Editing a nanobody against a bacterial DUF4926 domain-containing protein

An aspartate stood out at the binding site on this bacterial DUF4926 domain-containing protein: it sat in a loop, where three side chains of the starting nanobody converged on it. All structures and binding changes described here were computed, and none was measured.

Target sequence: MKFKLYQEVVLLSDILEKNLKKGDIATVIDFHPSKHTADGYSLEVFNALGDTIAVLTLPESGIDELKESEVLSIRVLENI

Starting binder: QVQLVESGGGLVQPGRSLRLSCAASGYTISKSKSAWYRQAPGKQRELVASIFVAGHTFYADSVKGRFTISRDNGKNTVYLQMNSLKPEDTAVYYCNVGKGRYWGQGTQVTVSS

Structure prediction before any mutation:
Amino acid sequence: MKFKLYQEVVLLSDILEKNLKKGDIATVIDFHPSKHTADGYSLEVFNALGDTIAVLTLPESGIDELKESEVLSIRVLENI
Amino acid sequence: QVQLVESGGGLVQPGRSLRLSCAASGYTISKSKSAWYRQAPGKQRELVASIFVAGHTFYADSVKGRFTISRDNGKNTVYLQMNSLKPEDTAVYYCNVGKGRYWGQGTQVTVSS
């Protein structure tokens, strides 16, 4: 598996039905290997205070590792 | 204000069991992940177990198969069932809720013959 359980990853695209956007940080909580399609990962997303705001599953191609060249910043959630 | 009250610690012989409880007030534990940490004298605090909102659990290798984290959202309480206790499990155990935001004061677990 490319990403380890419980590591942080970054979303590569918007997930508007969950009020999530590209660049949001998620924690890997489960792994779903697939023989015929891309592997999948279950993710948990926390707000700035650490409360869970979403749980979702994305294919491996929908997430990436955090990089040394990146700085985290605040995004204000809509519709809350 | 948020308060976490740990209980269930004590002195036990190797091979015995204890169940730790962490009753939270002022914060609804179902809003985020909860965890138990421990700290032995002279060592860094280490993660023992976590439980995520969806029910997924994590365990340190040293306790896997012996310890079980659980929660009762109706009682706003997190538990740690500790079976087959070893002297190496001797530590102060801390409840943590809100993804690291809130910590209990700790409960001592001592395993000795």

Numbering ran sequentially along each chain, with no antibody scheme. The aspartate, target D51, met binder Y27 and K31 from CDR1 and R101 from CDR3. CDR2 lay across the target's strands. Each variant was made from the baseline, the best design so far, and compared with it.

The Y27L variant was predicted to leave the binder far less able to bind. The tyrosine had hydrogen-bonded to target D51, which a leucine side chain cannot do, and no reliable bound structure emerged.

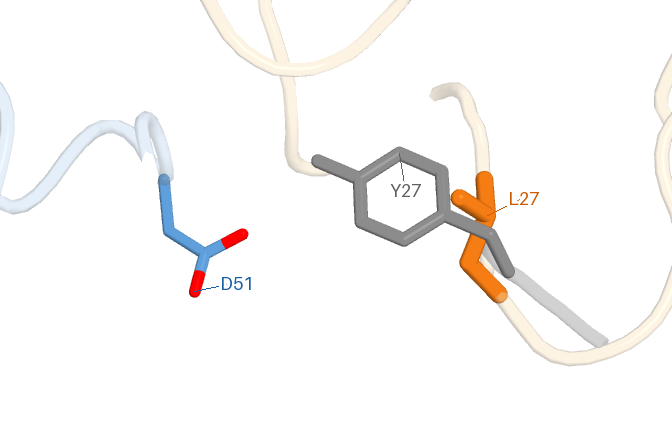
Y27L beside target D51, with the old side chain gray, the new one orange and target residues blue. The close-ups each come from a single predicted structure, whose polar contacts are dashed; only those that persist from model to model count as bonds in the text.

S32V sent predicted affinity sharply down. This CDR1 serine had hydrogen-bonded to the backbone of target G50. Valine offered branching and no hydroxyl, perhaps a poor fit so near the loop, and the binder's placement became uncertain.

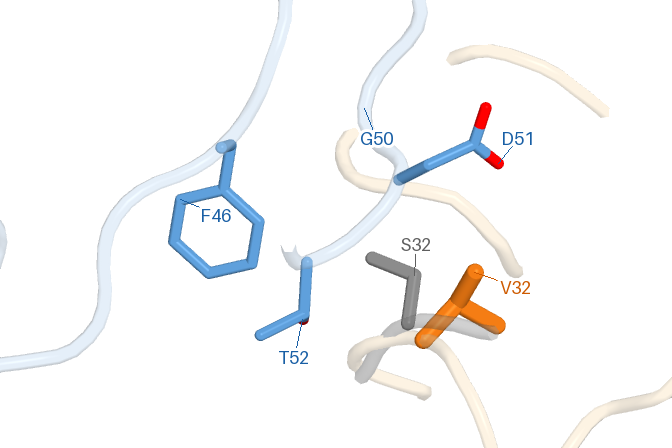
S32V with target F46, G50, D51 and T52.

All told, Y27R was expected to bind far more weakly. Arginine could in principle have replaced the tyrosine's hydrogen bond to target D51 with a salt bridge, but no dependable complex formed, suggesting that complementary charge was not enough.

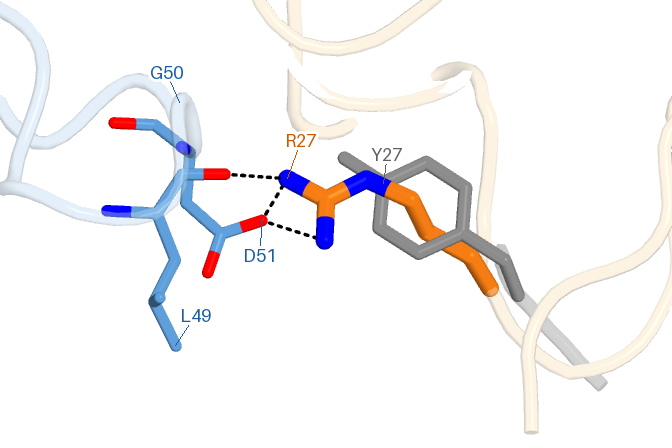
Y27R with target L49, G50 and D51.

According to the prediction, F52Y made the binder about as good at holding the target, and phenylalanine stayed. The CDR2 ring still lay against target Y6, I29, E44 and F46, though no longer T27. This largely hydrophobic patch seemed to tolerate a hydroxyl without rewarding it.

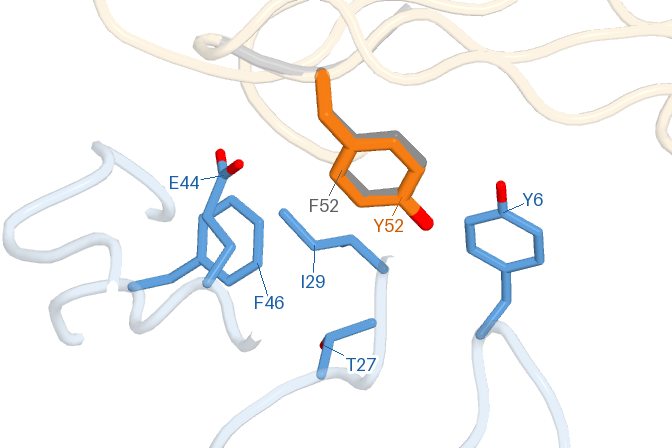
F52Y with target Y6, T27, I29, E44 and F46.

The H56Y variant was modelled as associating less readily than the baseline. In CDR2, histidine had rested on target I29 and hydrogen-bonded to D30. The larger ring may have suited that spot poorly, though its position was too uncertain to tell.

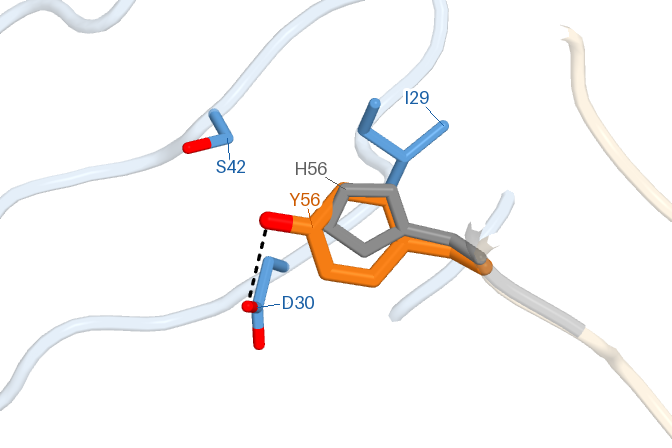
H56Y with target I29, D30 and S42.

As for G98Y, the binder ended up with far worse predicted binding. The CDR3 glycine had only grazed target L49 and G50. Tyrosine gave no trustworthy arrangement, possibly because its rigid ring could not be accommodated.

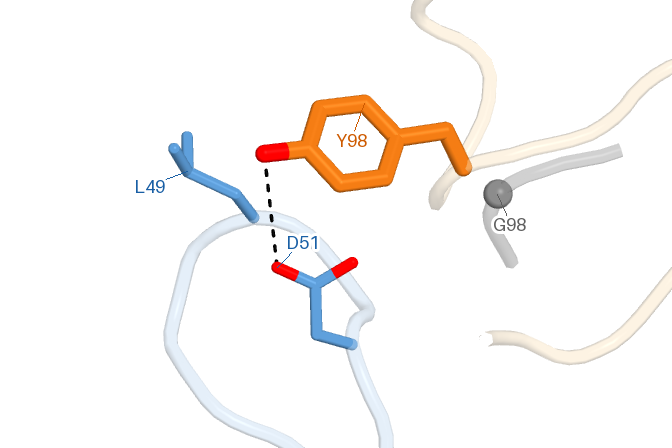
G98Y with target L49 and D51.

The H56N variant was predicted to leave the binder better able to bind, and it became the baseline. Asparagine kept the packing against target I29 and the hydrogen bond to D30, and added one to the I29 backbone. The backbone of binder A54 also gained a bond to target E44. A compact amide apparently matched this strand's polar groups better.

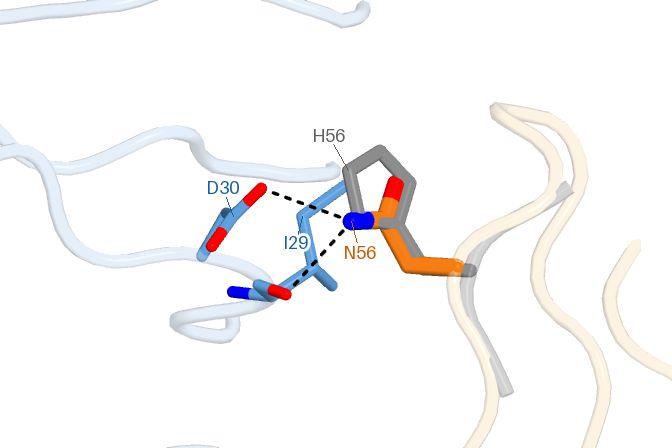
H56N with target I29 and D30.

R101V moved predicted affinity down. Valine still touched target L49 but gave up the arginine's hydrogen bond to that backbone and its salt bridge to D51. Among other shifts, binder K99 gained a salt bridge to target E8, while binder A54 lost its bond to target E44. Packing alone seemed insufficient at position 101.

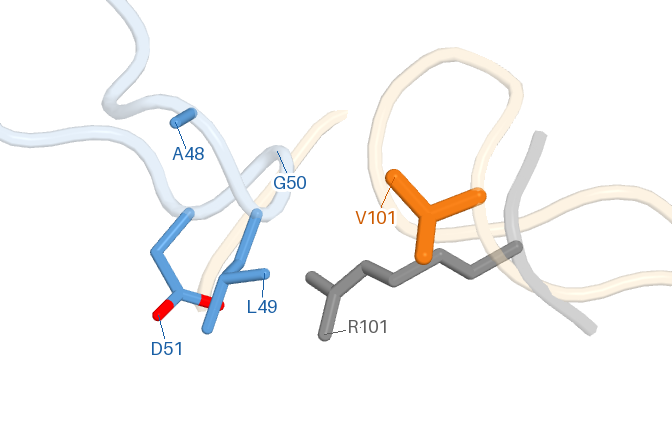
R101V with target A48, L49, G50 and D51.

Overall, Y27W was computed to bind far more weakly, with no credible bound structure. Tryptophan was aromatic too, but lacked the hydroxyl with which tyrosine had probably reached target D51.

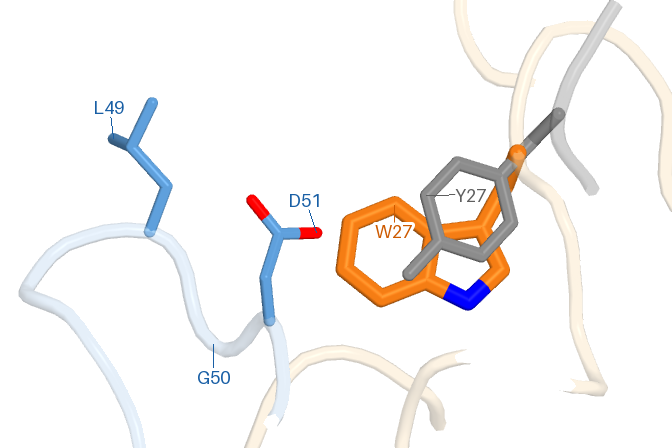
Y27W with target L49, G50 and D51.

In the prediction, Y27N made the binder far worse at holding the target and left its placement unresolved. Asparagine could donate a hydrogen bond, but was perhaps too short to take over the tyrosine's link to target D51.

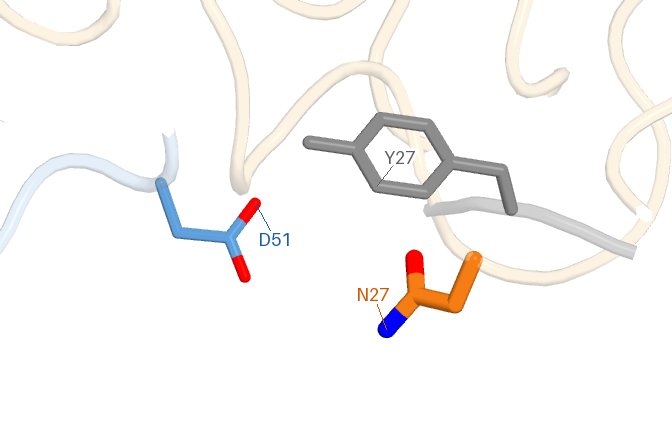
Y27N laid onto the earlier design's pose, with target D51.

The K33M variant was expected to associate more readily than the baseline, and the edit was carried forward with H56N. Both side chains at this CDR1 position lay against target F46, and binder A54 lost its bond to target E44, so the contacts alone did not explain the gain. Plausibly, uncharged methionine was easier to bury beside the aromatic ring.

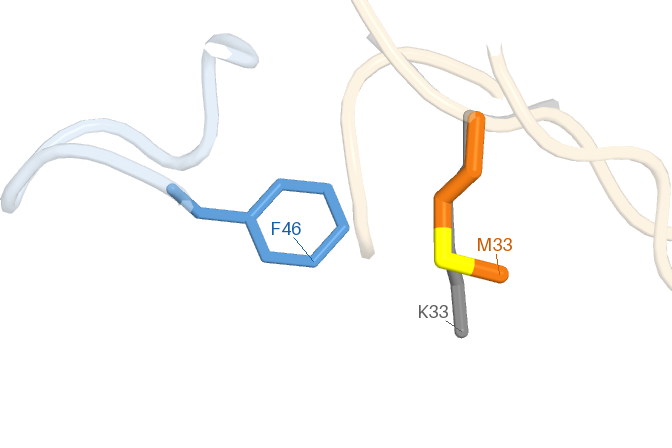
K33M with target F46.

With R101K, the binder ended up with worse modelled binding. In this baseline, arginine had leaned on target L49 and hydrogen-bonded to its backbone, whereas lysine only brushed that residue. The charge was unchanged, which pointed to the reach and multiple donors of arginine's guanidinium group.

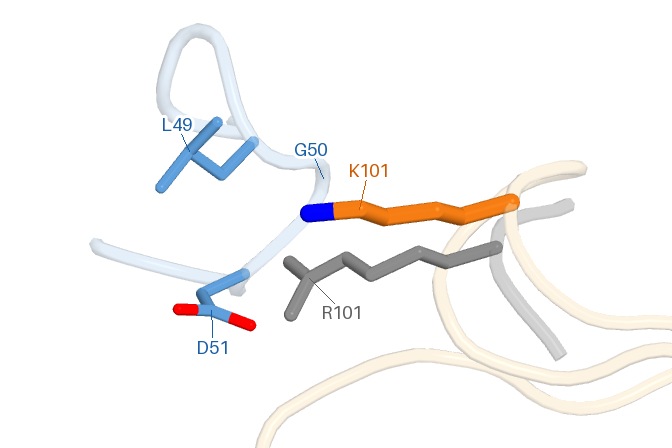
R101K with target L49, G50 and D51.

The S32I variant was predicted to leave the binder far less able to bind. Like valine, isoleucine put a branched hydrocarbon where serine had bonded to the target G50 backbone, and the complex could not be modelled reliably.

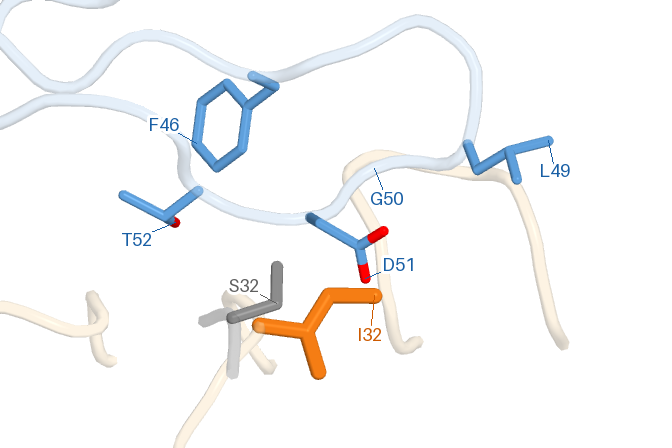
S32I with target F46 and L49 through T52.

S32K took computed affinity steeply down. Lysine traded the bond to target G50 for one to the L49 backbone, plus packing and a salt bridge with D51, and CDR2 gained hydrogen bonds. However, binder K31 lost its own bridge to target D51, and binder K99 came away from target G50. The new contacts apparently could not replace the close fit of serine.

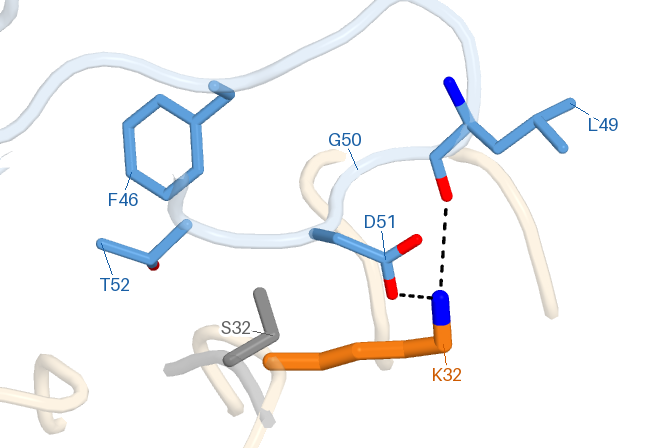
S32K with target F46 and L49 through T52.

All told, G98R was predicted to bind more strongly, and it joined the baseline. Where glycine had scarcely made contact, arginine lay along target L49 and G50, hydrogen-bonded to the L49 backbone and formed a salt bridge with D51. Binder K31 lost its bridge to that aspartate, but binder A54 gained a bond to target E44, and binder R101 one to the target A48 backbone. A flexible cation seemed to suit this acidic loop as tyrosine had not.

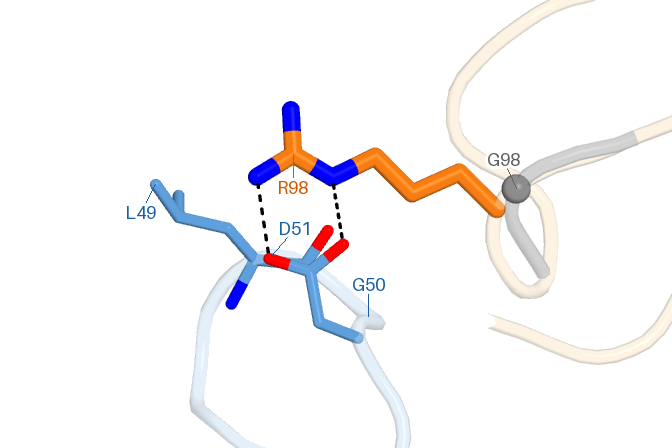
G98R with target L49, G50 and D51.

According to the prediction, R98Y made the binder far worse at holding the target. It removed the arginine that had engaged target L49, G50 and D51, and tyrosine here again yielded no convincing complex.

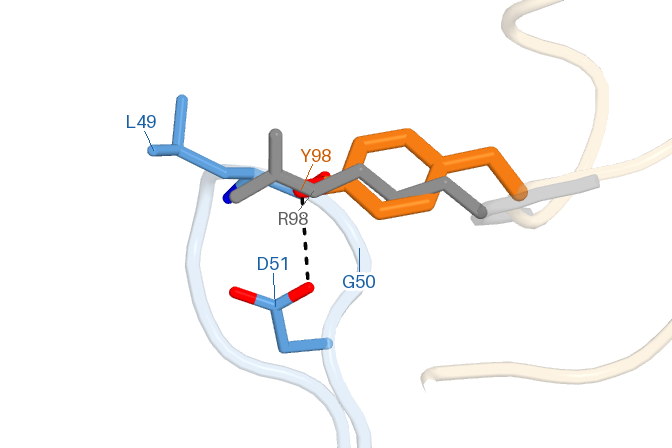
R98Y with target L49, G50 and D51.

The S32L variant was modelled as associating far less readily than the baseline. Leucine touched target D51 but lacked the serine's bond to G50. The hydrogen bonds from binder Y27 to target D51 and between the backbones of binder K31 and target T52 also vanished, as though the added bulk had displaced CDR1.

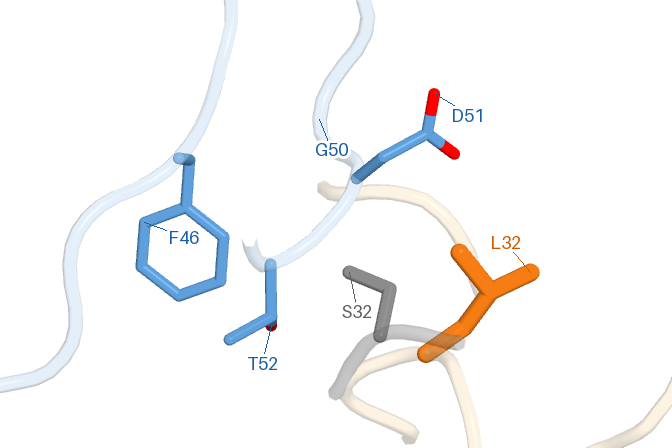
S32L with target F46, G50, D51 and T52.

As for R98K, predicted binding ended up worse. Lysine made the same kinds of contact with target L49, G50 and D51, so these did not explain the drop. The cause may have lain elsewhere, since binder Y27 lost its bond to target D51, and binder A54 its bond to target E44.

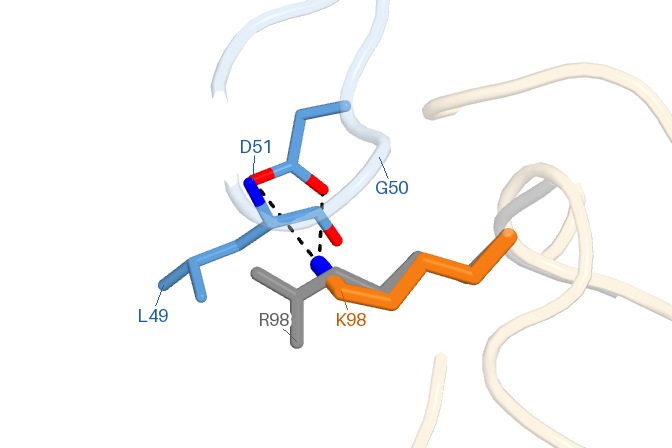
R98K with target L49, G50 and D51.

The best design overall was K33M+H56N+G98R, with a confidently modelled interface and far better predicted binding than the start.

Final binder: QVQLVESGGGLVQPGRSLRLSCAASGYTISKSMSAWYRQAPGKQRELVASIFVAGNTFYADSVKGRFTISRDNGKNTVYLQMNSLKPEDTAVYYCNVRKGRYWGQGTQVTVSS

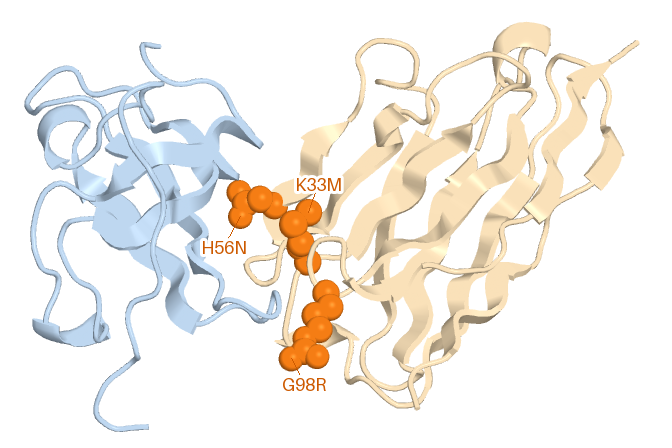
The whole final complex, target pale blue and binder pale orange, with the side chains of K33M+H56N+G98R as orange spheres.

The predictions favored a binder that surrounded the target's A48 to T52 loop with hydrogen-bonding partners: tyrosine at binder position 27, the backbone of 31, a small serine at 32, and arginines at 98 and 101. Over target Y6 and F46, they favored an aromatic ring at binder position 52 and methionine at 33, with a compact asparagine at 56 beside target I29 and D30. The changes to avoid in the binder were replacing Y27, enlarging S32, putting tyrosine at 56 or 98, using valine at 101, and treating lysine as a stand-in for either arginine.